# A nanobody against an Aha1-like domain from Alkalihalobacillus

A loop arginine stood out on the target, meeting two acidic side chains and the backbone of the starting nanobody. It belonged to the Activator of Hsp90 ATPase homologue 1/2-like C-terminal domain-containing protein from Alkalihalobacillus. Nothing was measured experimentally; all structures and binding outcomes were computed.

Target sequence: MKPYEYSIYIATTPESLWDALTSGELTRNYFFGMKVESDWEEGSKVAFIRKNGEVDVEGEVVLAKPYEELTFTWDHPDVEREEPSVVTYKMKKLAEVVKLTVVHDNVVADDYCDEEDTFRGLNNGWPAILSNLKSYLETGNVLSPMNS

Starting nanobody: QVQLVESGGGSVQAGGSLRLSCAASGNTNWINATGWFRQAPGKEREGVAALRWGVGTTYYADSVKGRFTVSLDNAKNTVYLQMNSLKPEDTALYYCAAELGFGGVPKFKEGMYDYWGQGTQVTVSA

Structure prediction before any mutation:
């Protein structure tokens, strides 16, 4: 199945974007309320932790090039799956903005939801997360009550 | 914020049927899954059935397979639990719970459910 890919442009710096992607104190503001935890070194564990302390997603860092590229595996503990999926964040500075591309690879059909006007499925969730991230970095405010 | 309100509980004789409703309101477009749980007197709460919104995949505990059916009315943002061939051991306080997100389905892992209803009592007499 083709990787999911979505790009946005954010009025920010690569350093600020990297911090927002890698700091749980920042991700909790735009990423469904979840705090990411990792040492962000190759082979380090990655966890996205719900407000109540439960681990929603776990994985391992595959590649970490600060301010440029970050790849880690993505696994929901209770989902029957042969192999985890893989998320890559790619960051490219273009004058006064940074282009952020999210690539979600090794995905299956059940990761998608074809319903309109929902946030279900990675195809609806990533644009919502990234829209919140953009608003958060540019204005200090998020767009969705799901994150506050 | 999501609010969940259960209804449809009551008393029935063994072999009877009940349909529970879990009406969701608020930010329902974020609901990924609904789970039904029950707690009998003196027992730990256990998962009964779960449904993934959108895709529609359903899961059932072995003790209720073939007797209970979970379904979703998208237009009403309401999940139903149809309980047939009820037994005295089905007597419990039944809760619905909603999991928000865009990933997998927690099935019966209670800690993955973000919002919970107040519960509705089901009593099945011999």
């Amino acid at each position: 199945m083709k990787p999911y890919e979505y790009s946005i442009y954010i009025a920010t710096t690569p350093e600020s974007l990297w911090d927002a992607l890698t700091s749980g104190e920042l991700t909790r503001n735009y990423f469904f309320g979840m705090k990411v935890e990792s040492d962000w070194e190759e082979g380090s564990k990655v966890a996205f932790i719900r407000k109540n302390g439960e681990v929603d997603v776990e994985g391992e860092v595959v590649l970490a090039k600060p301010y440029e590229e970050l790849t880690f595996t993505w696994d929901h503990p209770d989902v029957e799956r042969e192999e985890p999926s893989v998320v890559t964040y790619k960051m490219k500075k273009l004058a006064e903005v940074v282009k952020l591309t999210v690539v979600h690879d090794n995905v299956v059909a059940d990761d998608y939801c074809d319903e309109e006007d929902t946030f279900r499925g990675l195809n609806n969730g990533w644009p919502a997360i990234l829209s919140n991230l953009k608003s958060y970095l540019e204005t200090g405010n998020v767009l969705s009550p799901m994150n506050s | 914020q999501v609010q969940l309100v259960e209804s449809g509980g009551g008393s029935v004789q063994a072999g009877g049927s009940l349909r529970l409703s879990c009406a969701a309101s608020g930010n329902t477009n974020w609901i990924n899954a609904t789970g039904w749980f029950r707690q009998a007197p003196g027992k730990e709460r256990e998962g009964v059935a779960a449904l993934r919104w959108g895709v529609g995949t359903t899961y059932y505990a072995d003790s209720v397979k073939g007797r209970f059916t979970v379904s979703l009315d998208n237009a009403k943002n309401t999940v139903y639990l149809q309980m047939n061939s009820l037994k005295p051991e089905d007597t419990a306080l039944y809760y619905c719970a909603a999991e928000l997100g865009f990933g997998g389905v927690p099935k019966f892992k209670e800690g993955m459910y973000d919002y919970w209803g107040q519960g509705t009592q089901v009593t099945v007499s011999a």

Numbering ran sequentially along each chain, not by an antibody scheme. The arginine was target R50, near the acidic E54 and D56 and a hydrophobic pocket lined by F32, W74, L122 and I129. The binder's CDR3 covered this region, while CDR1 and CDR2 met target D110, F119 and R120. Each round made replacements in the best binder so far, the incumbent.

## The pocket and its polar rim

In round 1, the bottom line on F102S was improved predicted binding. Binder F102 had filled the pocket, whereas serine hydrogen-bonded to target D56 through both backbone and side chain. Binder V105 also gained packing on target V79, and binder D114 a hydrogen bond to target N52. These gains may have outweighed the lost burial, and F102S was carried forward.

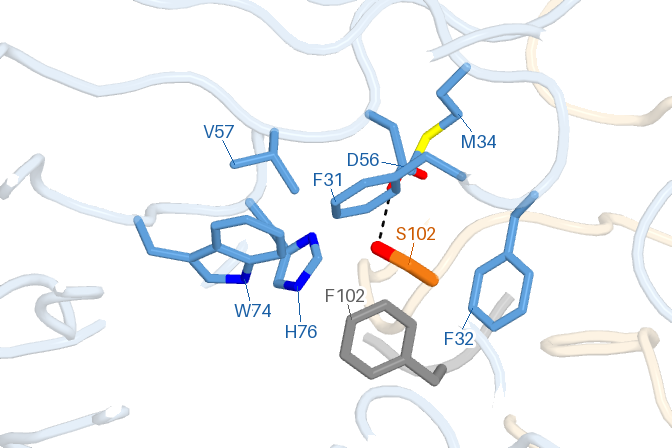
F102S near target F32, D56 and W74, with the old side chain gray, the new one orange and target residues blue. These views use one predicted model apiece and draw its polar contacts as dashes; the discussion ignores those that don't recur across predictions.

With G111P in round 2, the modelled complex seemed about as tightly bound. Proline preserved the backbone hydrogen bond to target N52 and added contact with target E54, without evident benefit. The incumbent stayed.

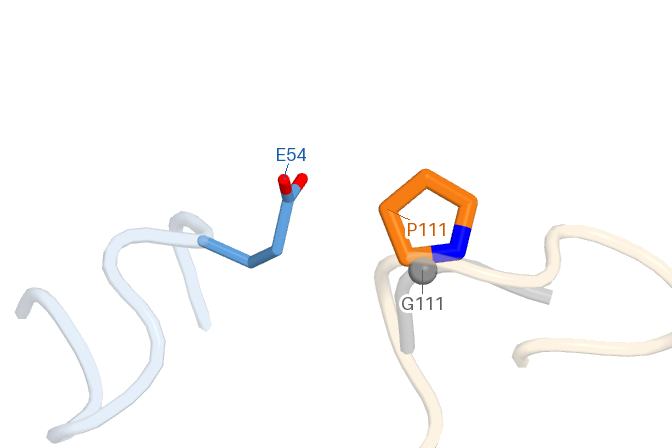
G111P beside target E54.

## CDR2 and the CDR3 glycines

The predicted binding outlook for V55I in round 3 was neutral, and it was not kept. Isoleucine lay against target D110 as valine had. Binder W30 gained contact with target P145, but binder R52 lost its hydrogen bond to the target D110 backbone.

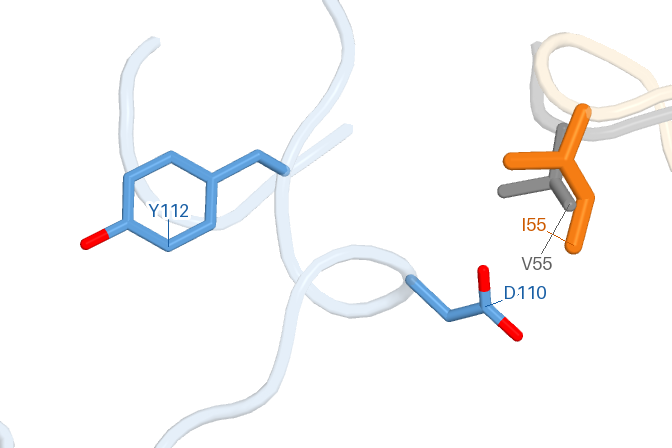
V55I beside target D110 and Y112.

In round 4, W53Q/V55R/G103Q was predicted to weaken binding greatly. Binder W53 had rested on target R120 and binder V55 on target D110, while the glycine grazed target H76 and V79. The variant could not be placed reliably. Losing an aromatic face against arginine was one possible cause, though not isolated.

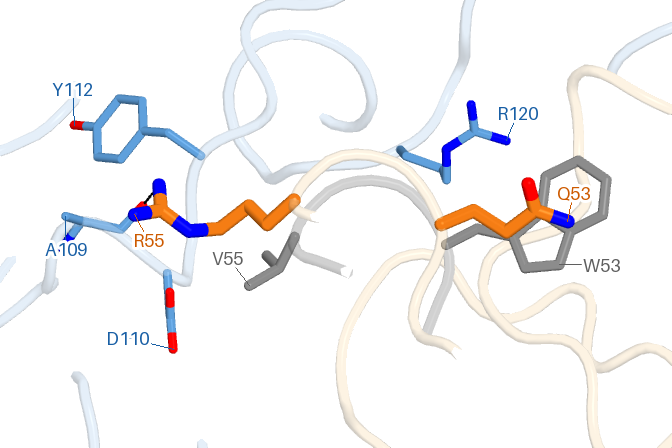
V55R and W53Q near target D110, Y112 and R120.

The computed verdict on G104P/G111P in round 5 was a severely impaired binder. Binder G104 had skimmed target H76 and V79, and binder G111 had bonded to target N52. No dependable structure emerged. Since G111P alone had been neutral, the trouble probably lay with G104P in this loop context, or with two prolines together.

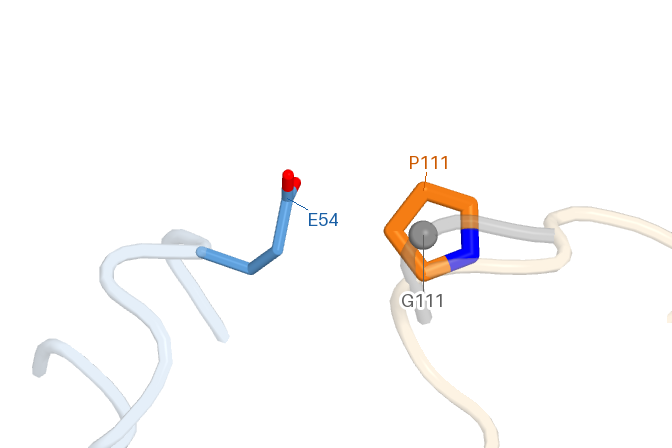
G111P, one of the pair, beside target E54.

## Around target R120 and D56

For I31Y in round 6, the bottom line was far poorer predicted binding. Binder I31 had hydrogen-bonded to target R120 through its backbone. Tyrosine could in principle do the same, so its bulk may have disturbed CDR1, but the model was too uncertain to tell.

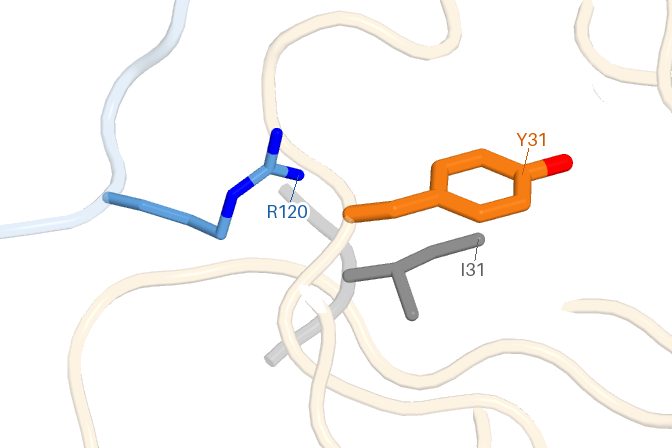
I31Y beside target R120.

With G54M/G103M/G104E in round 7, the modelled complex seemed much more loosely bound and had no trustworthy geometry. Binder G54 had brushed target C113, E115 and R120, and the other glycines target H76 and V79. Three long side chains may have crowded the site or restricted backbone turns.

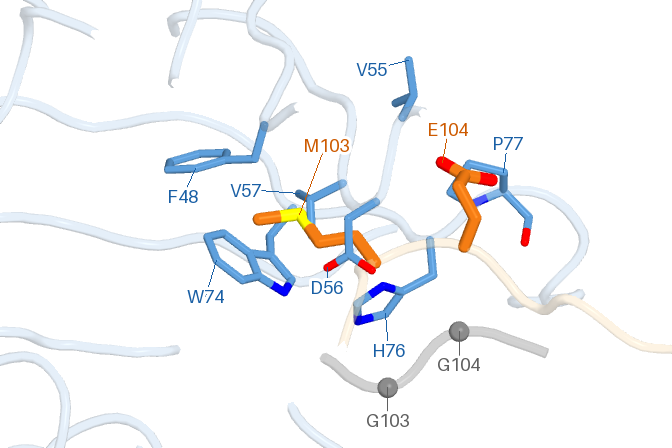
G103M and G104E laid onto the incumbent's pose, near target D56, W74 and H76.

The computed outlook for G54K/G101S/S102N in round 8 was strongly negative. The replacements removed the serine that bonded to target D56 and enlarged two glycines, including binder G101 beside target R50 and D56. Without a reliable structure, their effects could not be separated.

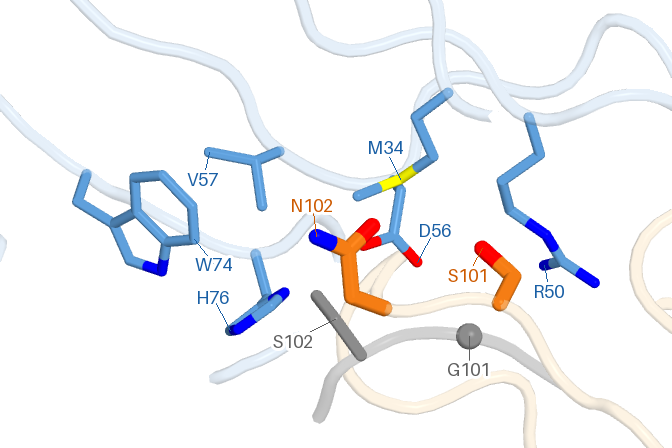
S102N and G101S laid onto the incumbent's pose, near target R50, D56 and W74.

In round 9, R52W/G54K sharply weakened predicted binding, leaving the binder's placement unresolved. Binder R52 had hydrogen-bonded to the backbone of target D110, a reach that rigid tryptophan might not reproduce. Lysine could equally have crowded the spot beside target R120.

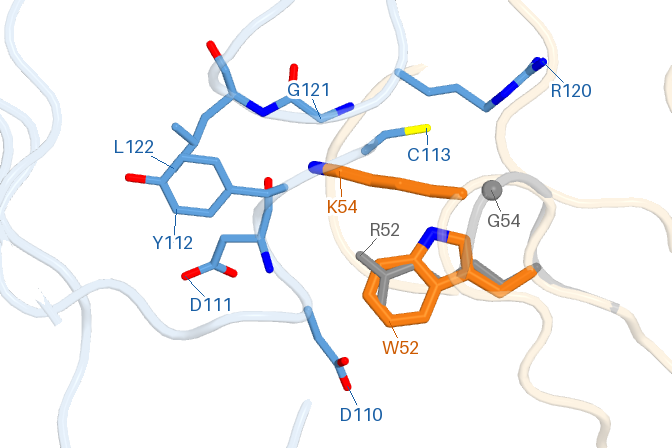
G54K and R52W laid onto the incumbent's pose, near target D110, C113 and R120.

Round 10 brought T28E/I31L/D114T, and the predicted verdict was a greatly impaired binder. Binder T28 and I31 had made backbone hydrogen bonds to target R120, while binder D114 engaged target R50 and N52. The new contacts were uncertain, but neutral threonine could not keep the salt bridge to target R50, which plausibly contributed.

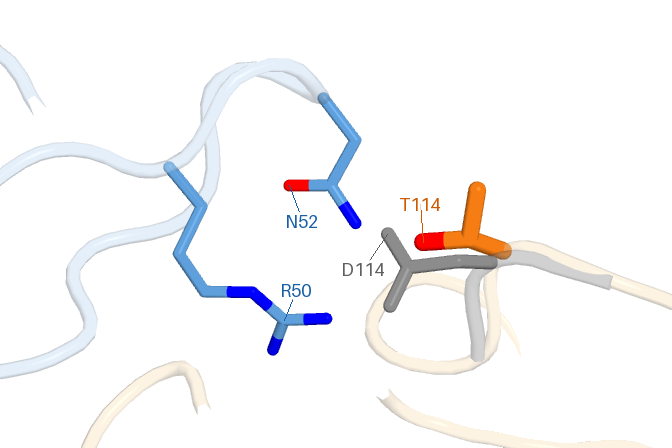
D114T laid onto the incumbent's pose, near target R50 and N52.

## Around target F32 and F119

The bottom line on G101H in round 11 was poorer predicted binding. Glycine had scarcely met target R50 and D56, whereas histidine reached target F32. Despite added packing elsewhere, binder S102 lost its backbone bond to target D56, and binder D114 its bond to target N52. The ring apparently cost more in polar contacts than it returned.

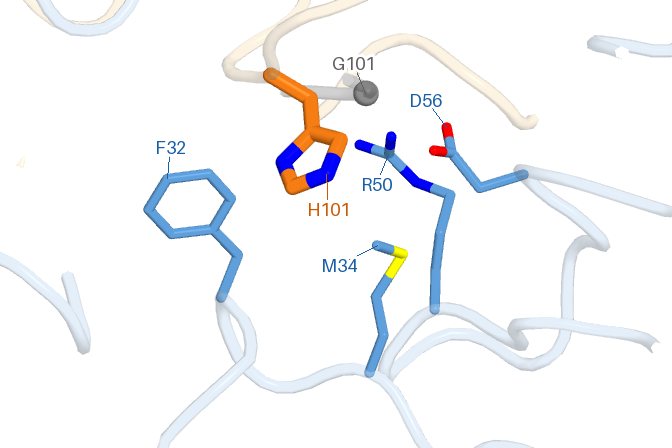
G101H near target F32, R50 and D56.

With N29L/V55S in round 12, the computed complex seemed about as tightly bound. Leucine kept asparagine's packing on target F119 but traded a backbone bond there for one to target R120. Serine largely withdrew from target D110, and binder G111 lost its bond to target N52. The incumbent still carried only F102S.

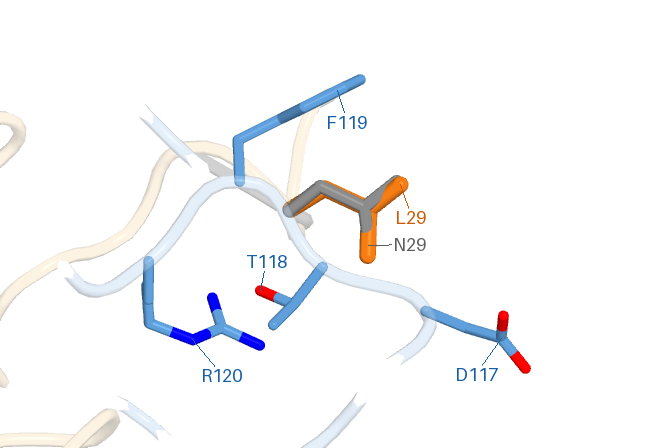
N29L near target T118, F119 and R120.

The predicted outlook for N29P/S102F/G104P in round 13 was positive, and it became the incumbent. The binder shifted. Position 102 gave up target D56, and the restored phenylalanine entered the pocket against target F32, L122 and I129, now with a main-chain hydrogen bond to target G121. Binder P104 pressed on target H76 and V79, which glycine had only skimmed. Binder P29 stayed against target F119 without the former backbone bond, and binder R52 gained a salt bridge to target D110. The prolines may have shaped the loops to seat the ring better, though no replacement could be credited alone.

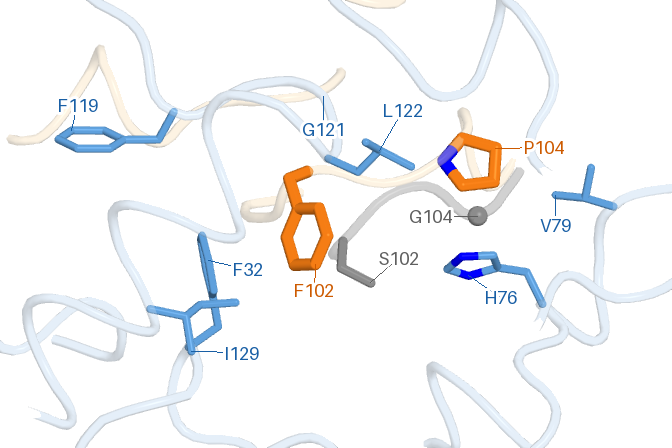
S102F and G104P near target F32, H76, V79 and G121.

## The flanks of CDR3

In round 14, W30I/P104F/K109Y was expected to weaken binding greatly, and it gave no credible arrangement. Binder W30 had spread over target F32, F119, S144 and M146, and binder K109 had formed salt bridges with target E54 and D78. Lost aromatic surface, lost charge or extra bulk against target H76 could each have mattered.

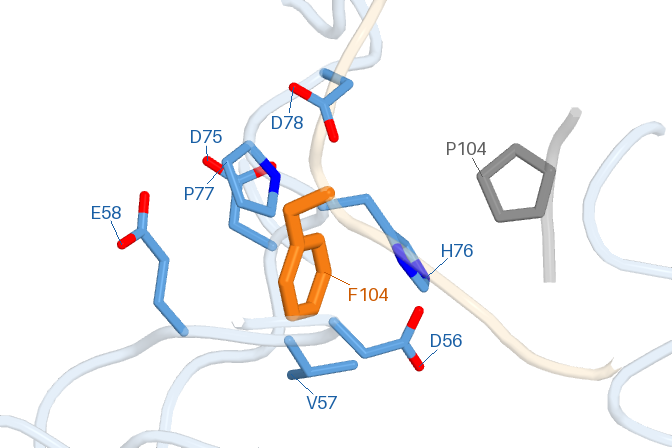
P104F laid onto the incumbent's pose, near target D56, H76 and D78.

G111P returned in round 15, and the computed verdict was an impaired binder. Proline again kept the bond to target N52 and touched target E54. This time binder K109 lost its packing on that glutamate, and binder V55 and Y115 lost contacts with target C113 and S148, respectively. The shifted interface perhaps left less room for the ring.

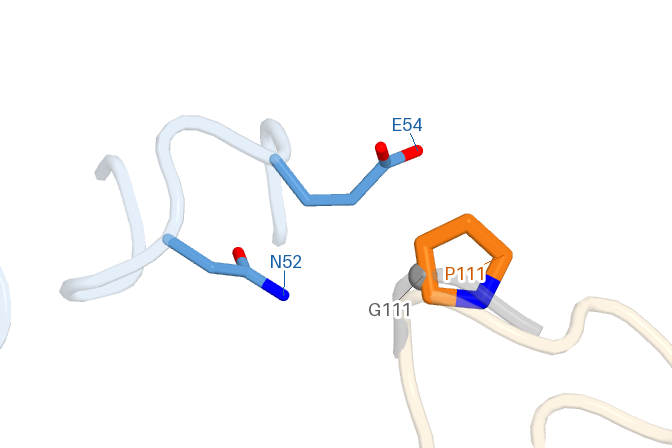
G111P near target N52 and E54.

For L100V/V105S in round 16, the bottom line was improved predicted binding, and both were kept. Leucine had hardly reached target R50, whereas valine bonded to it through the backbone and nestled against target F32 and N147. Binder F102 gained target W74 and binder Y115 bonded to target N147, although binder W30 left target F32. Position 105 remained marginal beside target V79. The contacts suggested that the shorter, branched valine let CDR3 settle closer, but it was never tested alone.

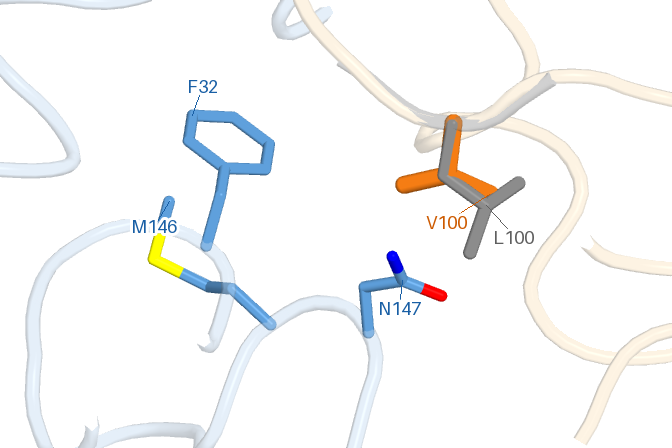
L100V near target F32, M146 and N147.

## The turns of the binding loops

With G54Q in round 17, the modelled complex seemed more loosely bound. Glutamine leaned on target C113, which glycine had only brushed, but binder T28 lost its backbone bond to target R120. Every variant that replaced this glycine fared worse, suggesting a need for its small size or flexibility.

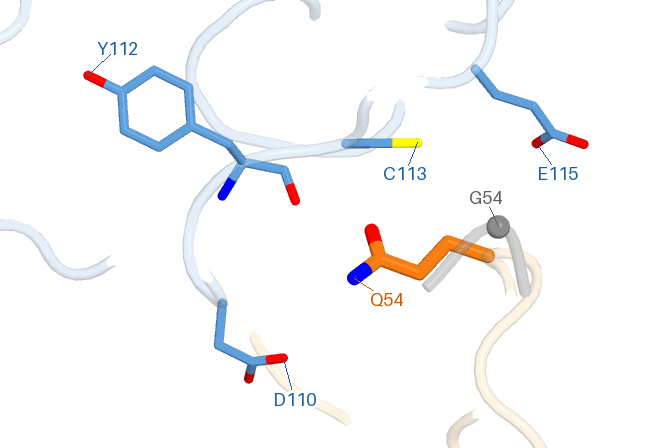
G54Q near target D110, C113 and E115.

The predicted outlook for P29A/V100D/P104G in round 18 was strongly negative, with no reliable placement. It removed the prolines lying against target F119, H76 and V79, and put a carboxylate where valine had met target F32. Looser loops and the cost of burying a charge were both plausible causes.

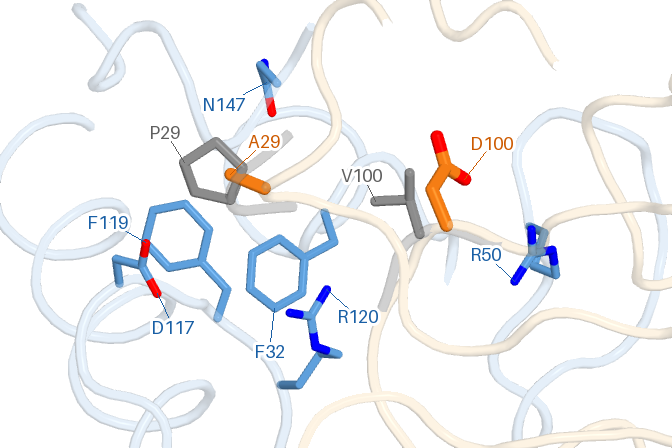
P29A and V100D near target F32, R50, F119 and N147.

## The whole interface

The round 16 design was the best overall, differing from the start by N29P/L100V/G104P/V105S. It was predicted to bind far better than the starting nanobody, with moderate confidence in its interface.

Final nanobody: QVQLVESGGGSVQAGGSLRLSCAASGNTPWINATGWFRQAPGKEREGVAALRWGVGTTYYADSVKGRFTVSLDNAKNTVYLQMNSLKPEDTALYYCAAEVGFGPSPKFKEGMYDYWGQGTQVTVSA

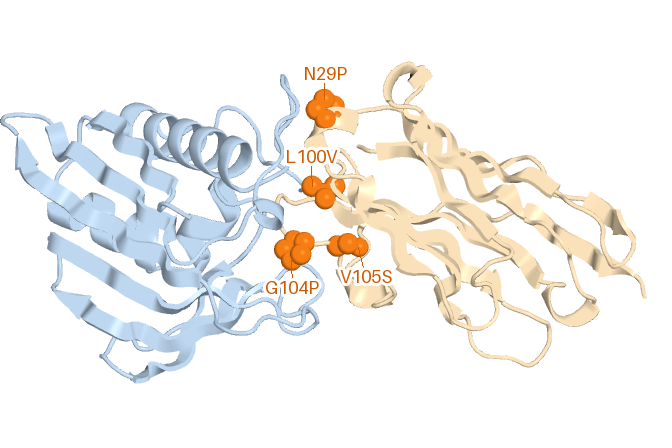
The final complex, with the target pale blue, the binder pale orange and side chains that differ from the start as orange spheres.

The predictions favored a hydrophobic center on the binder: phenylalanine at 102 in the pocket, compact valine at 100 against target F32, and prolines at 29 and 104 against target F119 and H76. Serine at 102 was preferred in the original loops, so the ring's value appeared to depend on its setting.

Around that center, the favored binder kept aromatic W30 and W53 on target F119 and R120, acidic E99 and D114 on target R50, and basic R52 and K109 on target D110 and E54. The predictions disfavored enlarging binder G54 or G101, tyrosine at 31, proline at 111 in the shifted interface, and combinations that removed the charged or aromatic anchors. New packing tended not to help when existing hydrogen bonds were lost without replacement.